Fitting a minibinder to a DUF2922 domain

The surface this binder covers combines one face of a helix, the neighbouring strands and the loops around them, with hydrophobic side chains lying among charged ones. It belongs to a DUF2922 domain-containing protein from Anaerococcus.

The target sequence is: MTKRLKLQFADDKGTKRMISIDNPKEGIDDAGVNQAMDEIIASEALATKDGKVSKKVKAYLENVETQEFNIR

The starting minibinder, 75 residues long, is: SDKEPTISLELFEAHRKLLISYAKQGLSPKETSEEIKKKAKSPAERRRMLKGFLSKIAYVAGSDSTKNLPALLNQ

Co-folded model of the target and the binder:
Amino acid sequence: MTKRLKLQFADDKGTKRMISIDNPKEGIDDAGVNQAMDEIIASEALATKDGKVSKKVKAYLENVETQEFNIR
Amino acid sequence: SDKEPTISLELFEAHRKLLISYAKQGLSPKETSEEIKKKAKSPAERRRMLKGFLSKIAYVAGSDSTKNLPALLNQ
């Protein structure tokens, strides 16, 4: 089972960029996520082909489980 | 097809000493990214360092919201 924190941003033109973090810190809340996303925007380190991201679009935790089937 | 790039703490650890030193100087996120751009010796190194920096910010999501970025990077 793998947990991922997904953070989606957009630039001024609406072009979206998502980043994923494996095994995020326990105890995540809205305030911490919003602050981290604001700091990422302020850093200007994350961009699309059309420019730096400037907007927060969404954030969510994703749980991934895998079931393998036998194949002959 | 596309593999979605995953930002991980491995990228942060590769540059941890430098990134922590920036945090201890009290640099803002923008100031940190600008120093990374100056320090990196190649476009590829710049991308790795910036991804490492972003990984740490994102990893500490849910940290004490009263702390500034230097404190968050030290967790």

Every structure and binding effect here is predicted by computer, and none is measured at the bench. Each round mutates the parent, meaning the best design so far, and compares the variant with it.

At the start, the binder's third helix lies across target Ile21, Ala36 and Ile40. Its second helix meets target Ser43 and Glu44, and its N-terminal loop runs alongside a target strand.

Round 1 tries I57W in the third helix, and the variant underperforms the parent in silico. Binder Ile57 rests against target Ala36 and Ile40, whereas the tryptophan version cannot be placed reliably on the target. The double ring is probably too large for the space between the helices.

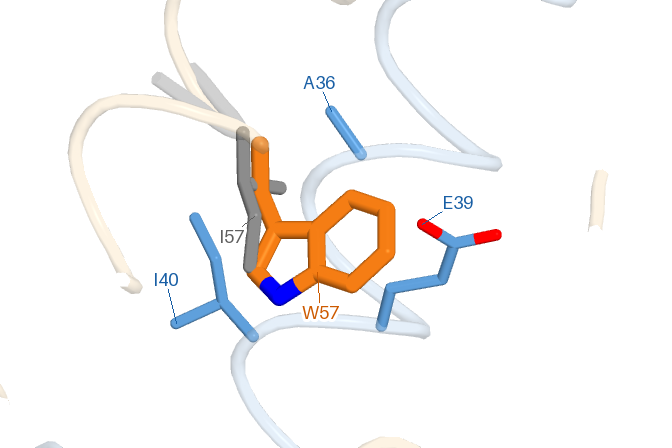
I57W beside target Ala36, Glu39 and Ile40, with the old side chain in gray, the new one in orange and target residues in blue. These views use one predicted model apiece and draw its polar contacts as dashes; the text counts only contacts that most of the models share.

In round 2, S55A outperforms the parent and is carried forward. Neither serine nor alanine keeps a contact with the target from this third-helix position. Elsewhere, binder Thr6 gains target Asp22 while binder Tyr59 loses target Ile21. Alanine favors helices more than serine does, so the benefit may come from a steadier binder fold.

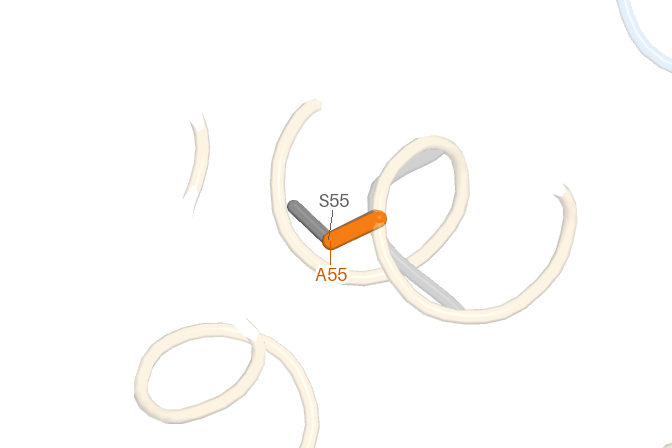
S55A, with no target residue close enough to be drawn.

Round 3 pairs K30E with D64N and underperforms by a wide margin. Binder Lys30, in the second helix, forms a salt bridge with target Glu44, while binder Asp64 sits in a loop with no lasting partner. The variant has no dependable pose. Placing one glutamate opposite another is the likely problem, though the two mutations are not tested separately.

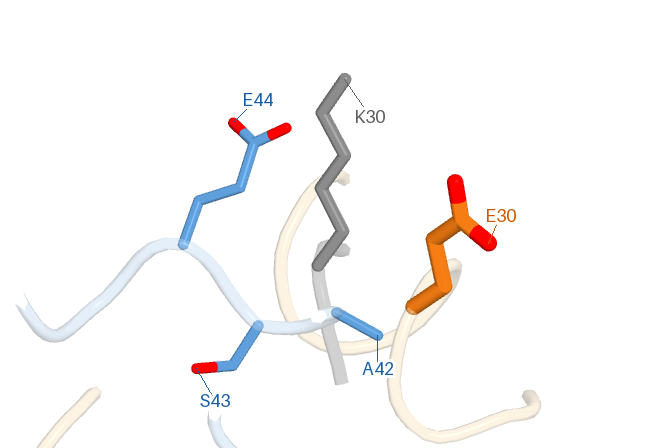
K30E with target Ala42, Ser43 and Glu44.

K51Y and L69Y, in round 4, together outperform the parent, and both are kept. In the third helix, Tyr51 makes a hydrogen bond to target Arg17 where lysine had no stable contact. Meanwhile, binder loop position 69 gives up its packing against target Glu39. A neutral hydrogen-bond acceptor plausibly suits an arginine better than another positive charge does, but the credit belongs to the pair.

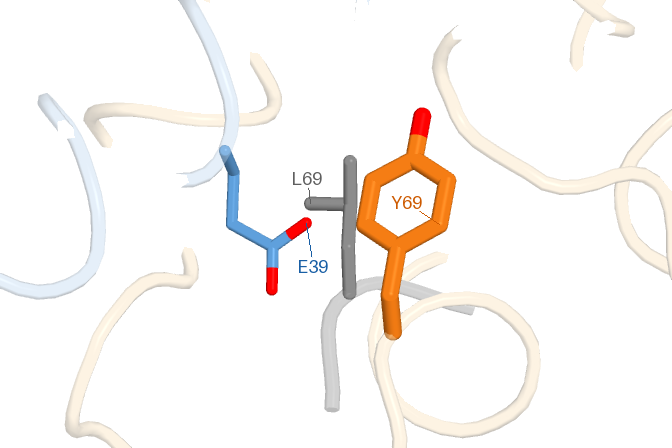
L69Y with target Glu39.

Round 5 combines K30R and K37G in the second helix and comes out about level, so the parent stays. Arg30 preserves the salt bridge to target Glu44 but lies near the like charge of target Lys52. Gly37 loses only a glancing contact with Glu44. Keeping the bridge may be why little changes overall.

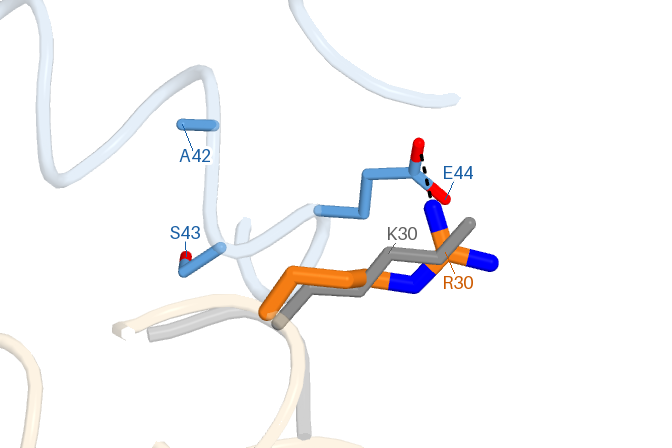
K30R with target Ala42, Ser43 and Glu44.

With K30T and A58W, round 6 underperforms badly in silico. Threonine cannot form the salt bridge to target Glu44, and tryptophan needs much more room than binder Ala58, which already touches target Ile21. No convincing complex emerges. Lost charge, crowding or both could be responsible.

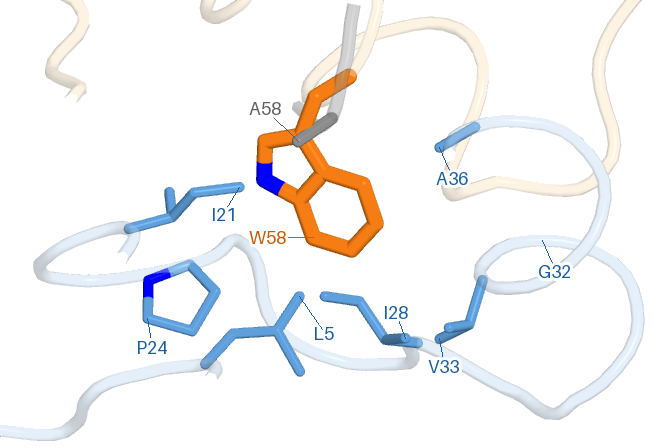
A58W among target Leu5, Ile21, Pro24, Ile28, Gly32, Val33 and Ala36.

Round 7 makes Y59F and S63A, and the pair underperforms. Binder Tyr59 lies against target Pro24 and Lys25, but phenylalanine retains only Lys25. Binder Ala63 packs against that lysine, which serine merely grazed. Each mutation removes a hydroxyl group, which may be a poor trade beside this polar target loop.

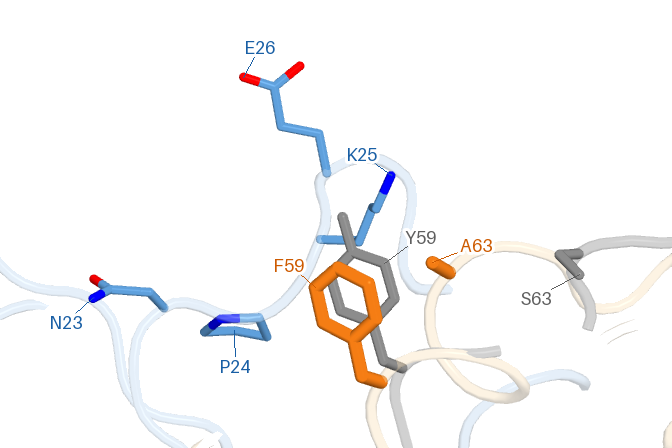
Y59F and S63A with target Asn23, Pro24, Lys25 and Glu26.

L54H, alone in round 8, underperforms the parent by a large margin. Binder Leu54 sits against target Ile40. Histidine keeps that contact, reaches target Ala45 and hydrogen-bonds to target Ser43. The added contacts apparently do not repay the cost of putting a polar ring on a hydrophobic patch.

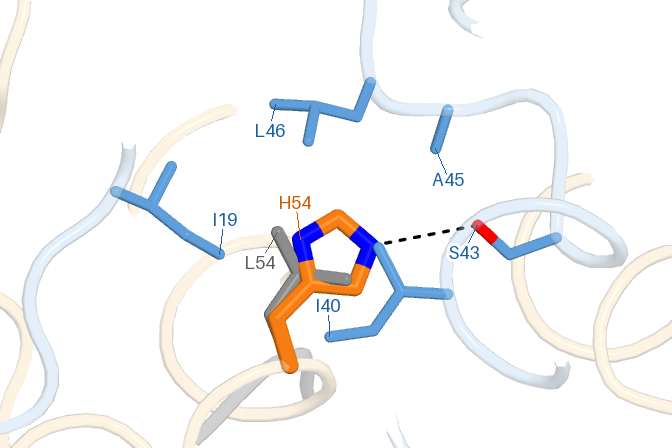
L54H with target Ile19, Ile40, Ser43, Ala45 and Leu46.

Round 9 joins K30R to A61E and underperforms in silico. Arg30 again bridges to target Glu44. In the third helix, Ala61 nestles against target Gln35 and Ala36, whereas glutamate only brushes target Gly32. Since arginine is tolerated in round 5, suspicion falls on the long, charged replacement for alanine, although it is not isolated.

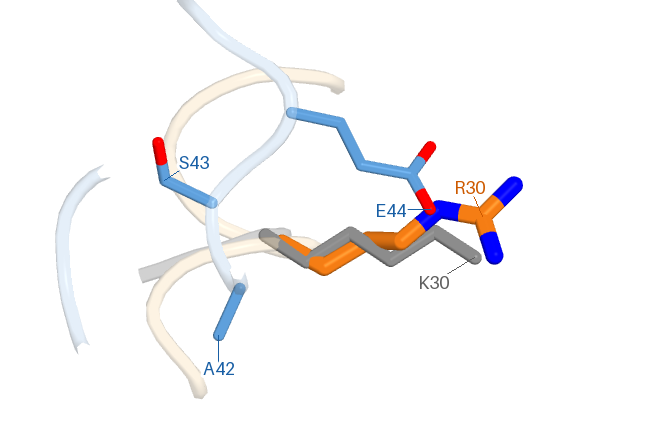
K30R beside target Ala42, Ser43 and Glu44.

In round 10, I7V in the N-terminal loop underperforms. Binder Ile7 touches target Ile19 and Ile21, and its backbone hydrogen-bonds to those of target Ser20 and Asp22. Valine keeps only Ile21 and Ser20. It is just one carbon smaller, which suggests that isoleucine's reach helps seat the loop along the strand.

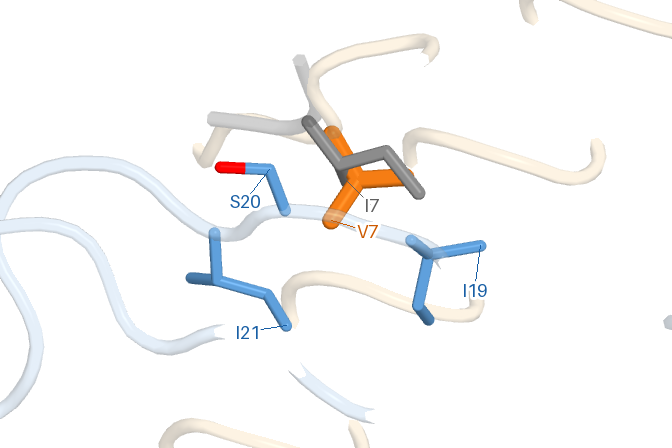
I7V with target Ile19, Ser20 and Ile21.

G62S, in round 11, roughly matches the parent and is not kept. At the end of the third helix, a backbone hydrogen bond to target Gln35 gives way to packing against target Val33. Binder Glu4 also switches its salt bridge from target Lys6 to Arg17. These exchanges seem to balance.

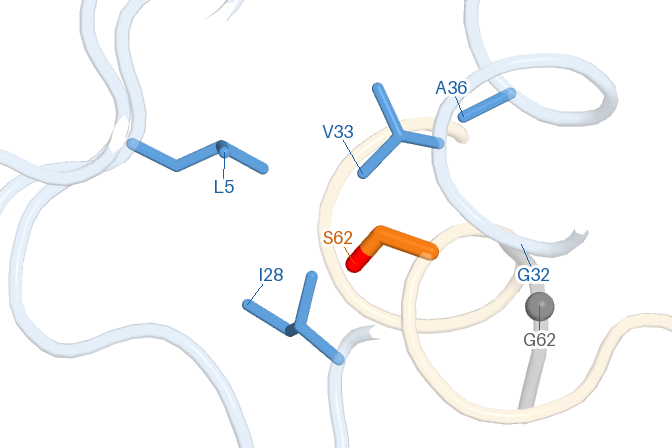
G62S, with the old binder laid onto the new pose, near target Leu5, Ile28, Gly32, Val33 and Ala36.

Round 12 tests Y51W, which underperforms in silico. The hydrogen bond from binder Tyr51 to target Arg17 dwindles to a faint touch. Tryptophan is aromatic too but has no hydroxyl to accept that bond, so tyrosine's polar tip is probably what matters here.

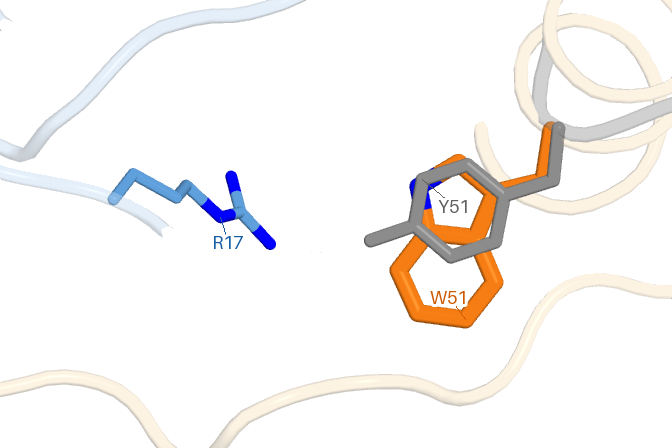
Y51W with target Arg17.

The round 13 variant, carrying I7R and P29A, underperforms. Arg7 loses all of isoleucine's contacts with the target strand, and binder Glu4 lets go of target Lys6 and Met18. In the second helix, Ala29 touches target Ser43 just as proline does. The loosened N-terminal loop therefore looks the likelier cause.

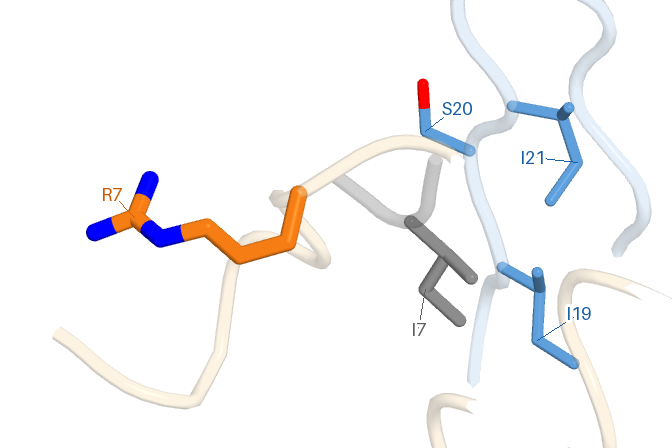
I7R with target Ile19, Ser20 and Ile21.

Round 14 brings E4M together with K30R and underperforms the parent. Binder Met4 still touches target Met18 but cannot replace glutamate's salt bridge to target Lys6, and binder Pro5 loses its backbone bond to target Ser20. Arg30 keeps the contacts that lysine made, which points toward the missing negative charge at position 4.

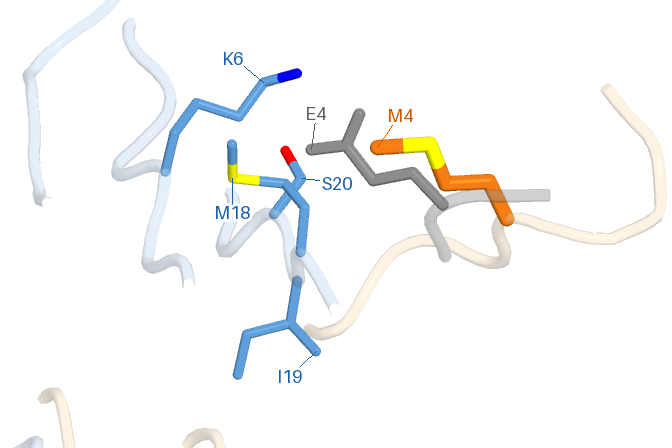
E4M with target Lys6, Met18, Ile19 and Ser20.

In round 15, V60N with L73Y outperforms in silico and becomes the parent. Binder Asn60, in the third helix, grazes target Lys25 where valine had no regular partner, and loop position 73 makes no lasting contact before or after. The pose shifts, however. Binder Glu4 leaves target Lys6 and Met18 for a salt bridge with Arg17, while binder Pro29 and Leu50 gain target Glu39 and Ala45, respectively. The mutated residues' own contacts explain little, so the benefit may lie in this repositioning.

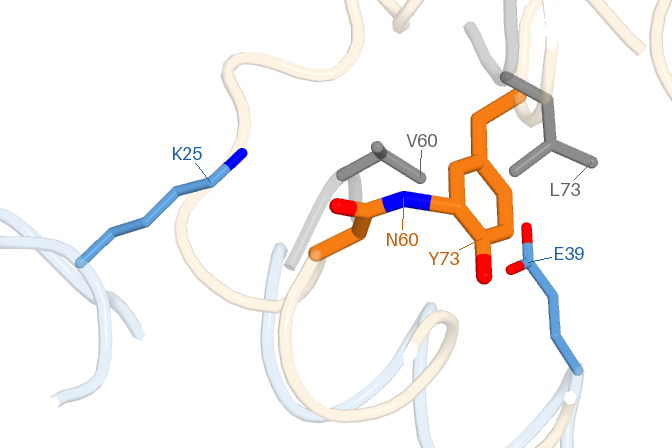
V60N and L73Y with target Lys25 and Glu39.

Round 16 introduces I7Y and N68D, which underperform the new parent heavily. Tyr7 keeps the contact with target Ile19 and adds a hydrogen bond to target Arg17, while binder loop position 68 stays unengaged. However, binder Glu4 loses its bridge to Arg17, and binder Ser63 loses its hydrogen bond to target Lys25. Tyrosine may displace a better partner for the arginine, though the new aspartate could also contribute.

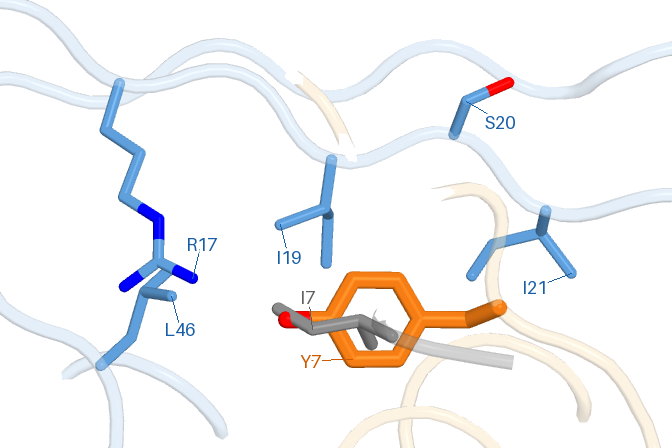
I7Y with target Arg17, Ile19, Ser20, Ile21 and Leu46.

E4K and Y59L make up round 17, and the variant underperforms severely. Reversing the charge at binder position 4 removes the salt bridge to target Arg17, as expected for two positive side chains. Leu59 holds target Lys25 but not Pro24, and binder Ser63 loses its hydrogen bond. Losses at two separate sites may account for the size of the drop.

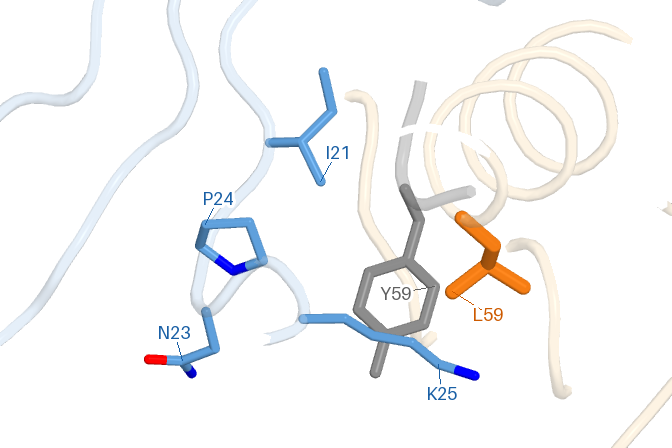
Y59L with target Ile21, Asn23, Pro24 and Lys25.

Round 18 tries I7K by itself, and it underperforms in silico. Lysine gives up target Ile19, and binder Glu4 loses target Arg17. Binder Ser63 trades its bond to target Lys25 for a backbone bond with Glu26. As with arginine, a positive side chain seems ill suited to this hydrophobic spot.

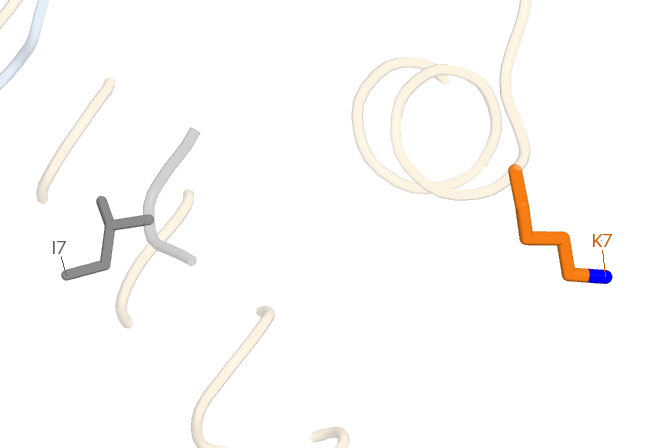
I7K, with the old binder laid onto the new pose and no target residue close enough to be drawn.

In round 19, I7F with Y59L underperforms by a long way. Phe7 keeps target Ile19 and adds backbone bonds to target Ser20 and Asp22, while binder Glu4 returns from target Arg17 to Lys6. Leu59 touches target Ile21 in place of Pro24 and Lys25. Both variants containing Y59L fare very poorly, which implicates the lost ring, but neither isolates it.

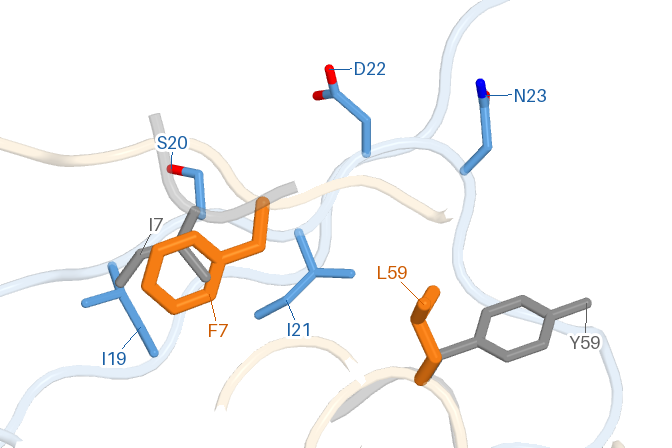
I7F and Y59L, with the old binder laid onto the new pose, near target Ile19, Ser20, Ile21, Asp22 and Asn23.

The best design is the one from round 15, which carries K51Y, S55A, V60N, L69Y and L73Y. It far outperforms the start in silico, and its interface is modelled with confidence.

Its sequence is: SDKEPTISLELFEAHRKLLISYAKQGLSPKETSEEIKKKAKSPAERRRMLYGFLAKIAYNAGSDSTKNYPALYNQ

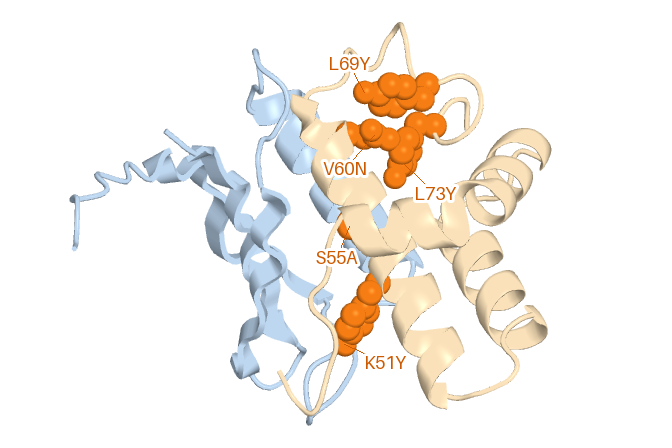
The whole final complex, with the target in pale blue, the binder in pale orange and side chains that differ from the start as orange spheres.

The predictions favor a binder helix with a closely fitted hydrophobic face. Binder Leu54 and Ile57 cover the patch around target Ile40, and the small Ala58 and Ala61 sit against target Ile21 and Val33. Alanine is also preferred to serine at binder position 55, even without a direct contact.

Around that core, the favored design pairs opposite charges, with binder Glu4 meeting target Arg17 and a positive side chain at binder position 30 meeting target Glu44. Binder Tyr51 offers Arg17 a hydroxyl, and binder Tyr59 and Ser63 engage the target loop at Pro24 and Lys25. At binder position 7, beside target Ile19, no variant with a replacement matches isoleucine.

The predictions argue against tryptophan at binder positions 51 and 57, histidine at 54, and a shorter or positively charged residue at 7. With less certainty, because the mutations come in pairs, they also discourage bulk at 58, charge at 61, replacing Tyr59, and removing or reversing the charges at 4 and 30.